# Nanobody replacements against a ribosomal L23/L25 domain

The target, from a ribosomal protein L23/L25 N-terminal domain-containing protein: MKKIEDNNTLVFIVDVKANKHQIKHAVKKLYDIDVAKVNTLIRPDGEKKAYVRLAPDYDALDVANKVRLTVTSR

The starting nanobody: QVKLEESGGGSVQAGGSLRLSCAASGHISSIEIVGWFRQVPGKEREGVARILPALDLPWYADSVRDRFTISQDNAKNTVYLQMNSLKLEDTAIYYCTLTQFTDDPSGSETEVWGQGTQVTVSS

Modelled complex:
């Protein structure tokens, strides 16, 4: 499930082996945008959550709309 | 070593559909981008559609948005490009690509290209 949180941030559930540096560079490469920061945490159920904060020049809502234009939003 | 097996190209009349497939084997990363670039002879290659499967994030070039759909089959390590409402300008060689990223701050990337698949759209 994808969602937008305060502070220009997209939230994802990712594979526990996914590294925050890999996530940052992959999102930057995919959308040609700057990612300010990625934080990850491991949930009690063992799944990893990734918080992807975009640089101020980019709007998380606009990125989410790109996802909606090509796939059903969740 | 990563290997890409491509299939699904061919000839079709304008307005028709084709589905490309790209199966990857030998990859070692949990974060990768898989997708297609295309090249018309005499022009530079351009991105068509790509997906970041781990986050379920697609990308489409503006010229193909709403006509093409990229999807994945996690069980087969296979990505599909459904191409609908094909136009004459979609005629090109379509290359499957896979990009992997190092897990360090440098963000070094490795990119693998398939052999290419001809797609021809006729009127």
């Amino acid at each position: 499930m994808k969602k937008i949180e305060d502070n220009n941030t997209l939230v994802f559930i990712v594979d526990v082996k996914a590294n925050k540096h890999q996530i940052k560079h992959a999102v930057k490469k995919l959308y040609d945008i700057d990612v300010a920061k990625v934080n990850t945490l491991i949930r009690p159920d063992g799944e990893k959550k990734a918080y992807v904060r975009l640089a101020p020049d980019y709007d998380a809502l606009d990125v989410a709309n790109k996802v909606r234009l090509t796939v059903t939003s969740r | 070593q990563v290997k890409l097996e491509e299939s699904g190209g061919g000839s079709v009349q304008a307005g028709g559909s084709l589905r490309l497939s790209c199966a990857a084997s030998g990859h070692i990363s949990s974060i990768e981008i898989v997708g297609w670039f295309r090249q018309v002879p005499g022009k530079e290659r351009e991105g068509v559609a790509r997906i970041l499967p781990a986050l379920d994030l697609p990308w489409y070039a503006d010229s193909v948005r709403d006509r093409f759909t990229i999807s994945q089959d996690n069980a087969k390590n296979t990505v599909y490009l459904q191409m609908n409402s094909l136009k004459l300008e979609d005629t090109a060689i379509y290359y499957c690509t896979l990009t992997q990223f190092t897990d360090d701050p440098s963000g070094s990337e490795t990119e693998v290209w398939g052999q290419g698949t001809q797609v021809t759209v006729s009127s």

The site centred on the target helix running from H21 to Y31, where nonpolar A26 and L30 lay among polar Q22, H25 and K29. The binder's CDR1 and CDR3 met this helix, while CDR2 covered its end and reached target K2 and F12. Numbering is sequential along each chain and follows no antibody scheme. Structures and binding outcomes alike were computed, and nothing was measured.

## CDR1 and the loop edges

The first design combined P105Y and T110Y in CDR3. P105 had rested against target H21 and made a backbone hydrogen bond to H25, while T110 had no lasting contact. Introducing the pair gave a decline in predicted binding. Y105 still met target H21, but the hydrogen bond went and Y110 found no partner, so the added bulk seemingly bought little.

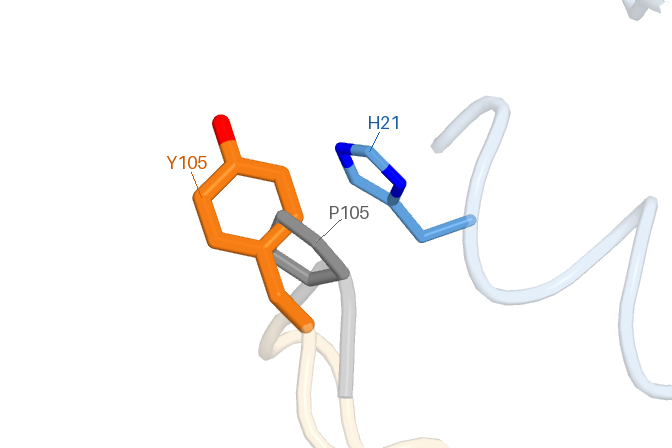
P105Y beside target H21, with the old side chain gray, the new one orange and the target blue. These views use one predicted model apiece and draw its polar contacts as dashes; only those that persist from model to model count as bonds in the text.

I31V and E32Y changed CDR1, where I31 had touched target A18, Q22 and I23, and E32 had no regular partner. The change helped predicted binding and became the baseline. The smaller V31 kept the same neighbours and Y32 made no stable contact, so the contacts did not explain the gain.

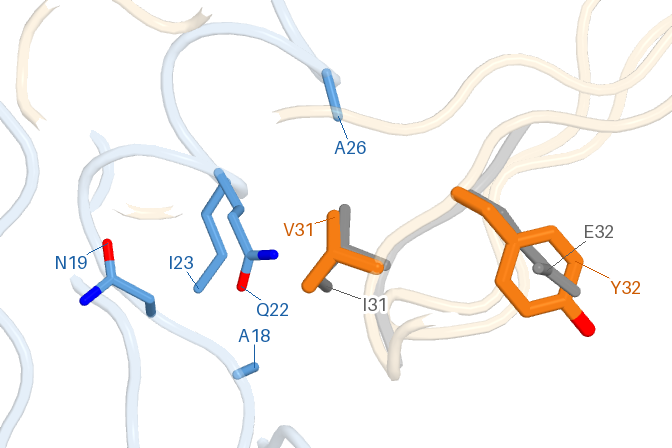
I31V and E32Y with target A18, N19, Q22, I23 and A26.

Next came S30E, F101E and P105S. S30 had bonded to the backbone of target K17, F101 had lain across Q22, H25, A26 and K29, and P105 had met H21 and H25. This variant was predicted to be a far worse binder than the baseline. It could not be placed reliably, perhaps because a carboxylate was a poor substitute for a ring covering the helix.

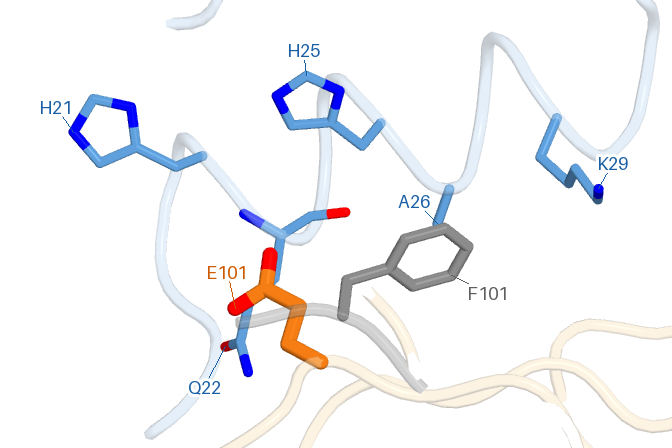
F101E, laid onto the earlier pose, with target H21, Q22, H25, A26 and K29.

S30G, P58F and P105Y altered all three loops. S30 had engaged target K17, P58 had contacted Y31 and V71, and P105 had met H21 and H25. The combination appeared beneficial to predicted binding and was carried forward as the baseline. G30 let go, F58 only grazed target L30 and Y31, and Y105 leaned on H21. Elsewhere, binder R50 gained a salt bridge to target D32, a hydrogen bond to the K29 backbone and packing against L30. That may explain the gain, though no single replacement could be credited.

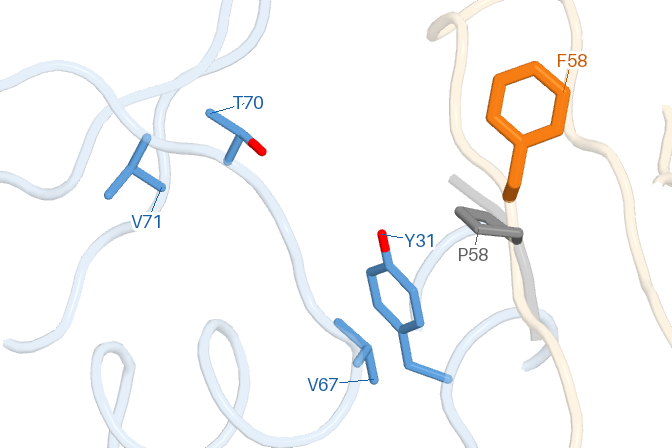
P58F with target Y31, V67, T70 and V71.

## The helix face from target H21 to L30

L52D in CDR2 was paired with G107Y in CDR3. L52 had covered target A26 and L30, and G107 had skimmed H25. Introducing both brought a steep decline in predicted binding. No dependable pose emerged, and burying a charge against nonpolar side chains was one plausible cause.

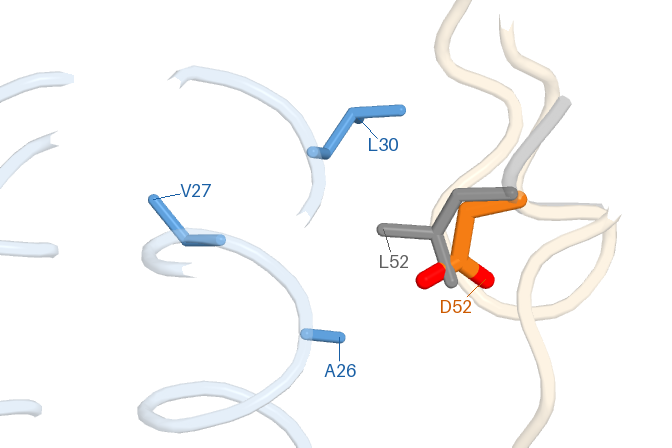
L52D with target A26, V27 and L30.

L52M replaced the same leucine, alongside T102S at a residue that had brushed target Q22. The change badly hurt predicted binding. Both new residues kept the old partners, but binder R50 lost its bonds to target K29 and D32. Flexible methionine may have fitted less snugly than branched leucine.

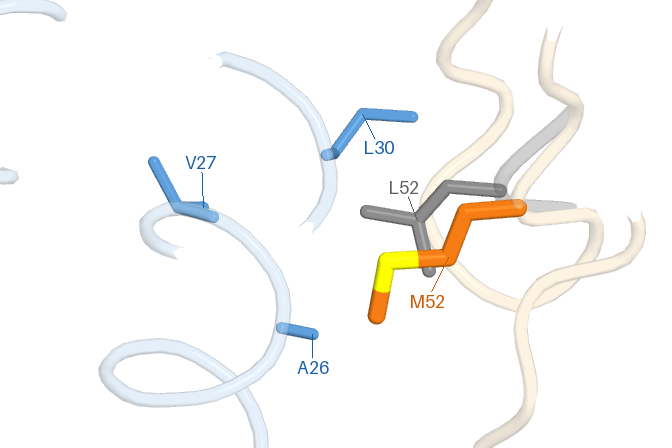
L52M with target A26, V27 and L30.

Another design carried V31Y, W59L and F101L. V31 had touched target A18 and Q22, W59 had covered target L30 and Y31, and F101 had spanned the helix. The variant was a far worse binder than the baseline in the prediction. The new tyrosine lost target A18, L59 lost L30, and L101 lost the backbone bond to Q22. The leucines probably filled less of the surface than the rings had.

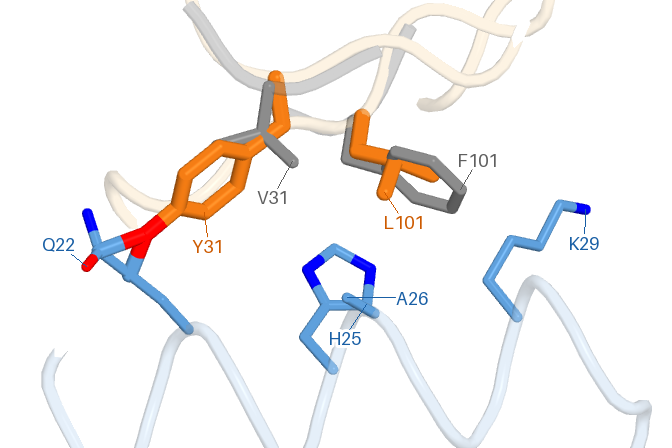
F101L and V31Y, with the old binder laid onto the new pose, beside target Q22, H25, A26 and K29.

D103M and Y105L changed CDR3, where the D103 backbone had bonded to target N19 and Y105 had met H21. The pair appeared detrimental to predicted binding. Both contacts survived, and M103 added packing against target N19 and Q22, leaving the loss unexplained.

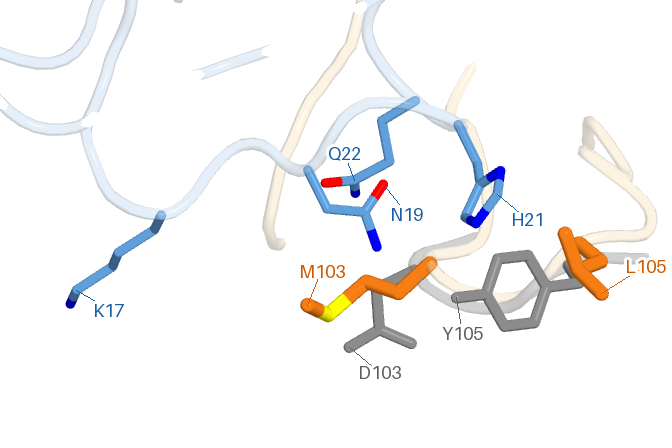
D103M and Y105L with target K17, N19, H21 and Q22.

## The end of the helix and the neighbouring strands

L57F came with Y105F. In CDR2, L57 had nestled among target K2, F12, L30 and Y31, while Y105 had rested on H21. Introducing the two phenylalanines produced a large drop in predicted binding. The pose became uncertain, possibly because a rigid ring crowded the space at binder position 57.

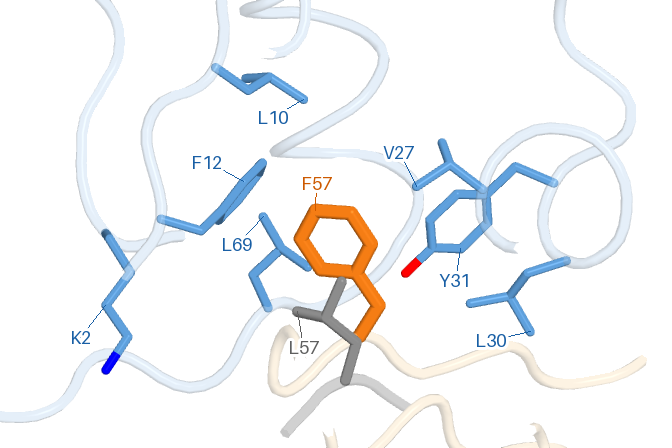
L57F among target K2, F12, L30, Y31 and their neighbours.

I33F, R50N and D103S followed. I33 had touched target A26, K29 and L30, R50 had bonded to K29, L30 and D32, and D103 to N19. The change severely hurt predicted binding. There was no trustworthy pose, but asparagine lacks arginine's reach and charge, and phenylalanine may have been too large against the helix.

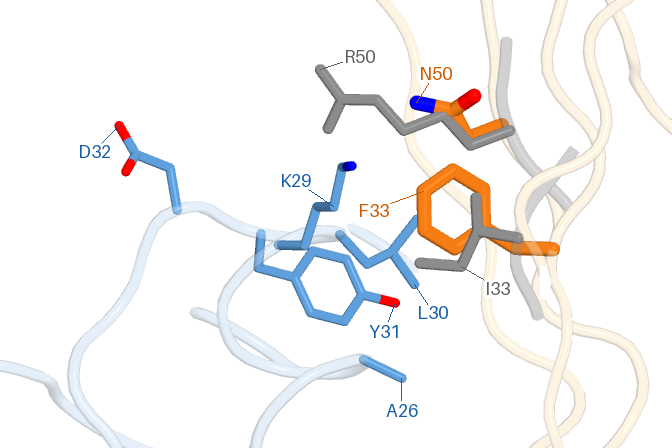
R50N and I33F with target A26, K29, L30, Y31 and D32.

R50K, L57G and F58T all lay in CDR2. R50 had held the helix end, L57 had sat between helix and strands, and F58 had grazed target L30 and Y31. This variant was predicted to be about as good a binder as the baseline, which was retained. K50 kept the bond to the target K29 backbone and packing against L30, but lost the D32 salt bridge. G57 and T58 made only light contact. Neither that bridge nor the leucine seemed essential in this combination.

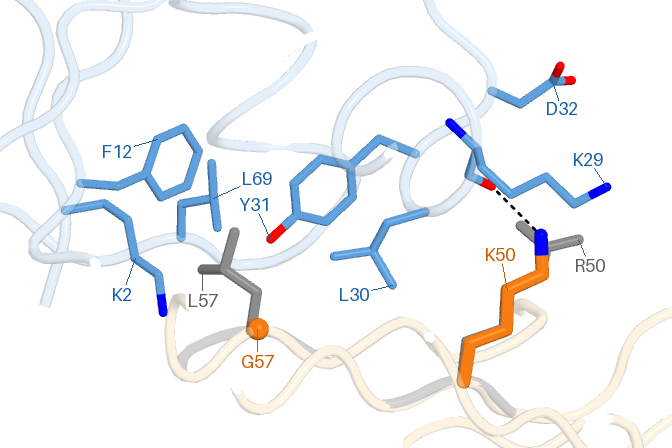
R50K and L57G with target K2, F12, K29, L30, Y31, D32 and L69.

L57G was then combined with I33N and L52E. I33 and L52 had shared target A26 and L30, and L57 had also reached L30. The set appeared highly detrimental to predicted binding. No clear pose formed. Since L57G had been tolerated in other company, polar groups on the nonpolar patch were the likelier cause.

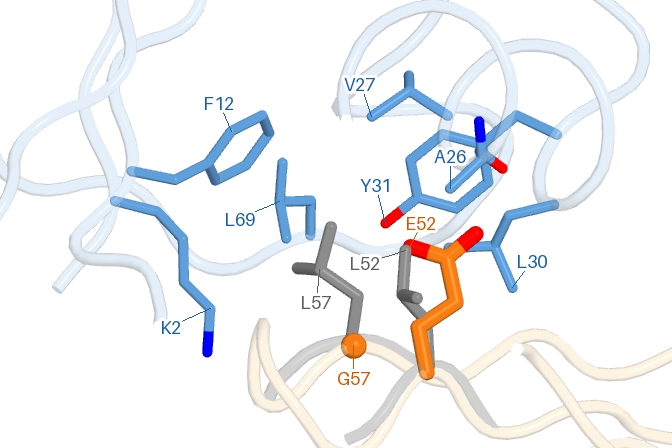
L52E and L57G, laid onto the earlier pose, near target F12, A26, L30 and Y31.

I33F was next paired with G107D. I33 had contacted target A26, K29 and L30, and G107 had skimmed H25. Introducing them led to a sharp decline in predicted binding. F33 lost target A26, D107 stayed marginal, and binder R50 lost its bonds to target K29 and D32. The larger ring may have shifted the loops on the helix.

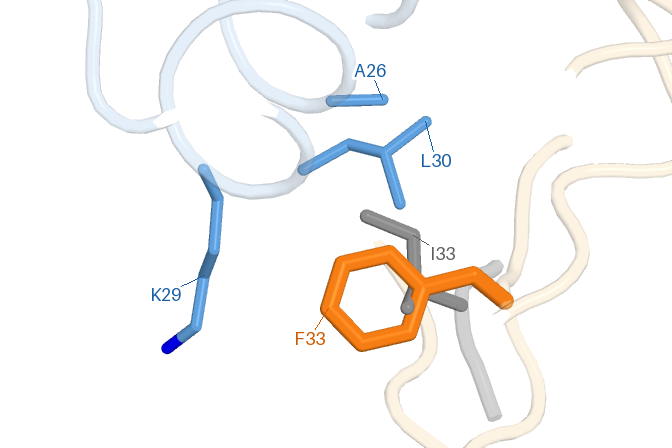
I33F with target A26, K29 and L30.

## The flanks at target H21 and Y31

L57Y, Y105R and G107R changed both flanks. L57 had sat by target F12 and Y31, Y105 by H21, and G107 near H25. The variant was modelled as a much worse binder than the baseline. Its placement was unresolved. A ring at binder position 57 may again have crowded the site, or the arginines may have been repelled by the lysine-rich target.

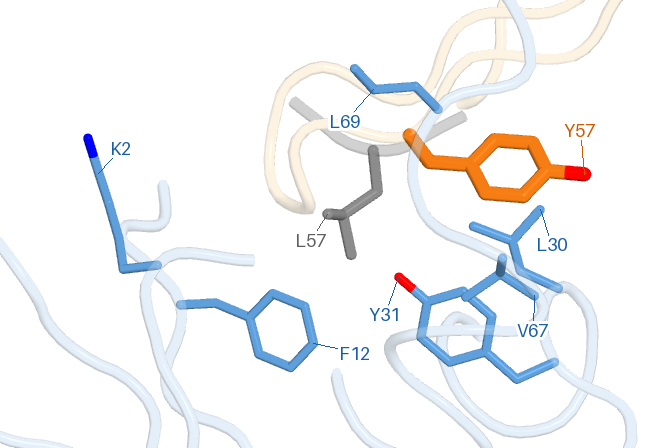
L57Y with target K2, F12, L30, Y31, V67 and L69.

W59Q came with T102S. W59 had covered target L30 and Y31, and T102 had brushed Q22. The pair appeared detrimental to predicted binding. Both positions kept their neighbours, though binder R50 lost its salt bridge. Glutamine presumably buried less nonpolar surface than tryptophan.

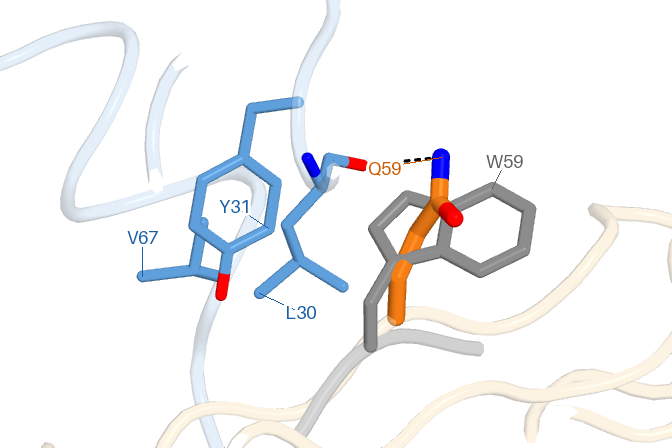
W59Q with target L30, Y31 and V67.

D104T and Y105I altered adjacent CDR3 residues. D104 had lightly touched target N19 and H21, and Y105 had leaned on H21. Introducing both lowered predicted binding. T104 remained peripheral, while I105 kept target H21 and added a backbone bond to H25. As with leucine, an aliphatic side chain may have suited the histidine less than tyrosine did.

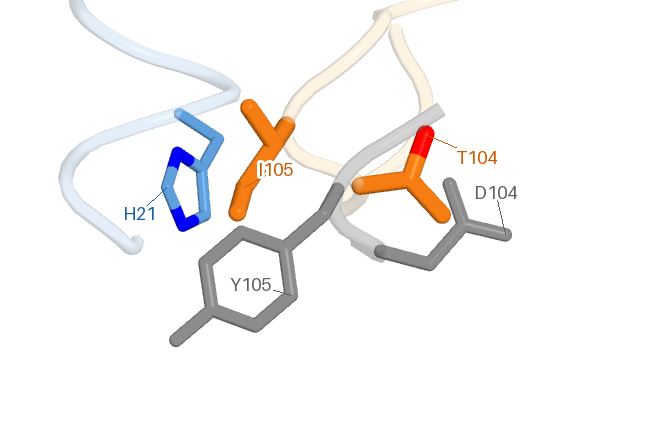
Y105I and D104T beside target H21.

R50I and F101P replaced the arginine bonded to target K29, L30 and D32 and the phenylalanine lying across H25, A26 and K29. The change greatly hurt predicted binding. No reliable pose remained. Isoleucine cannot make arginine's polar bonds, and proline has neither an aromatic ring nor a backbone NH, so either could have been responsible.

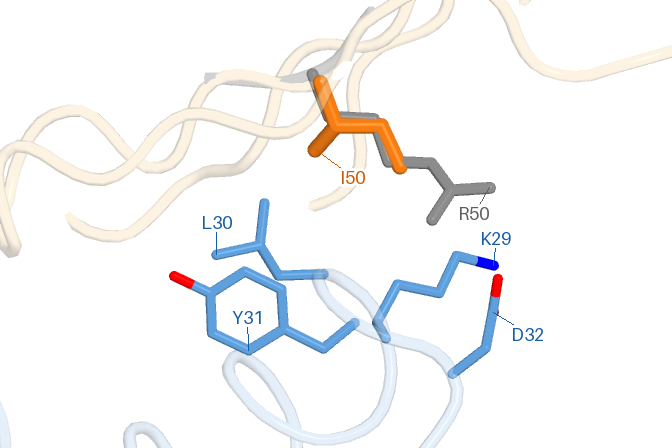
R50I, laid onto the earlier pose, with target K29, L30, Y31 and D32.

## The whole interface

The best design carried S30G, I31V, E32Y, P58F and P105Y, and was predicted to bind far better than the start, with a confidently modelled interface.

Its sequence: QVKLEESGGGSVQAGGSLRLSCAASGHISGVYIVGWFRQVPGKEREGVARILPALDLFWYADSVRDRFTISQDNAKNTVYLQMNSLKLEDTAIYYCTLTQFTDDYSGSETEVWGQGTQVTVSS

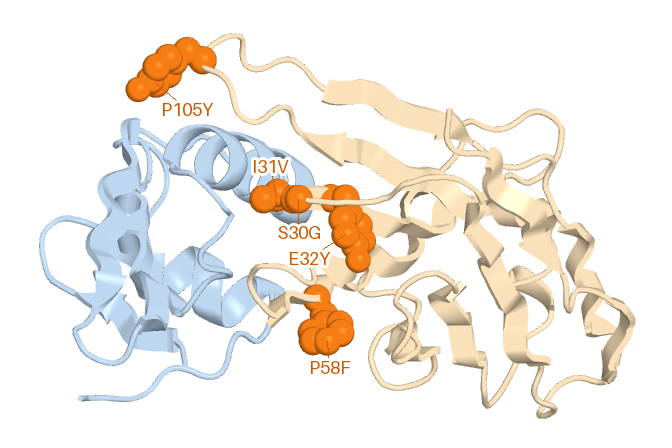
The final complex, with the target pale blue, the binder pale orange and side chains that differ from the start as orange spheres.

The predictions favored branched aliphatic residues at binder positions 33 and 52 against target A26 and L30, flanked by aromatic rings at binder 59 and 101. They also favored a long, positive side chain at 50 reaching the helix end and, less certainly, valine at 31 and tyrosine at 105. Around this core, binder L55 covered target F12 and V14, D56 paired with target K2, and E109 and E111 paired with target K29.

Because replacements came in groups, these preferences remained inferences. The predictions argued for avoiding polar or charged groups at binder 33, 52 and 101, rings at 33 and 57, and smaller side chains at 59 and 101.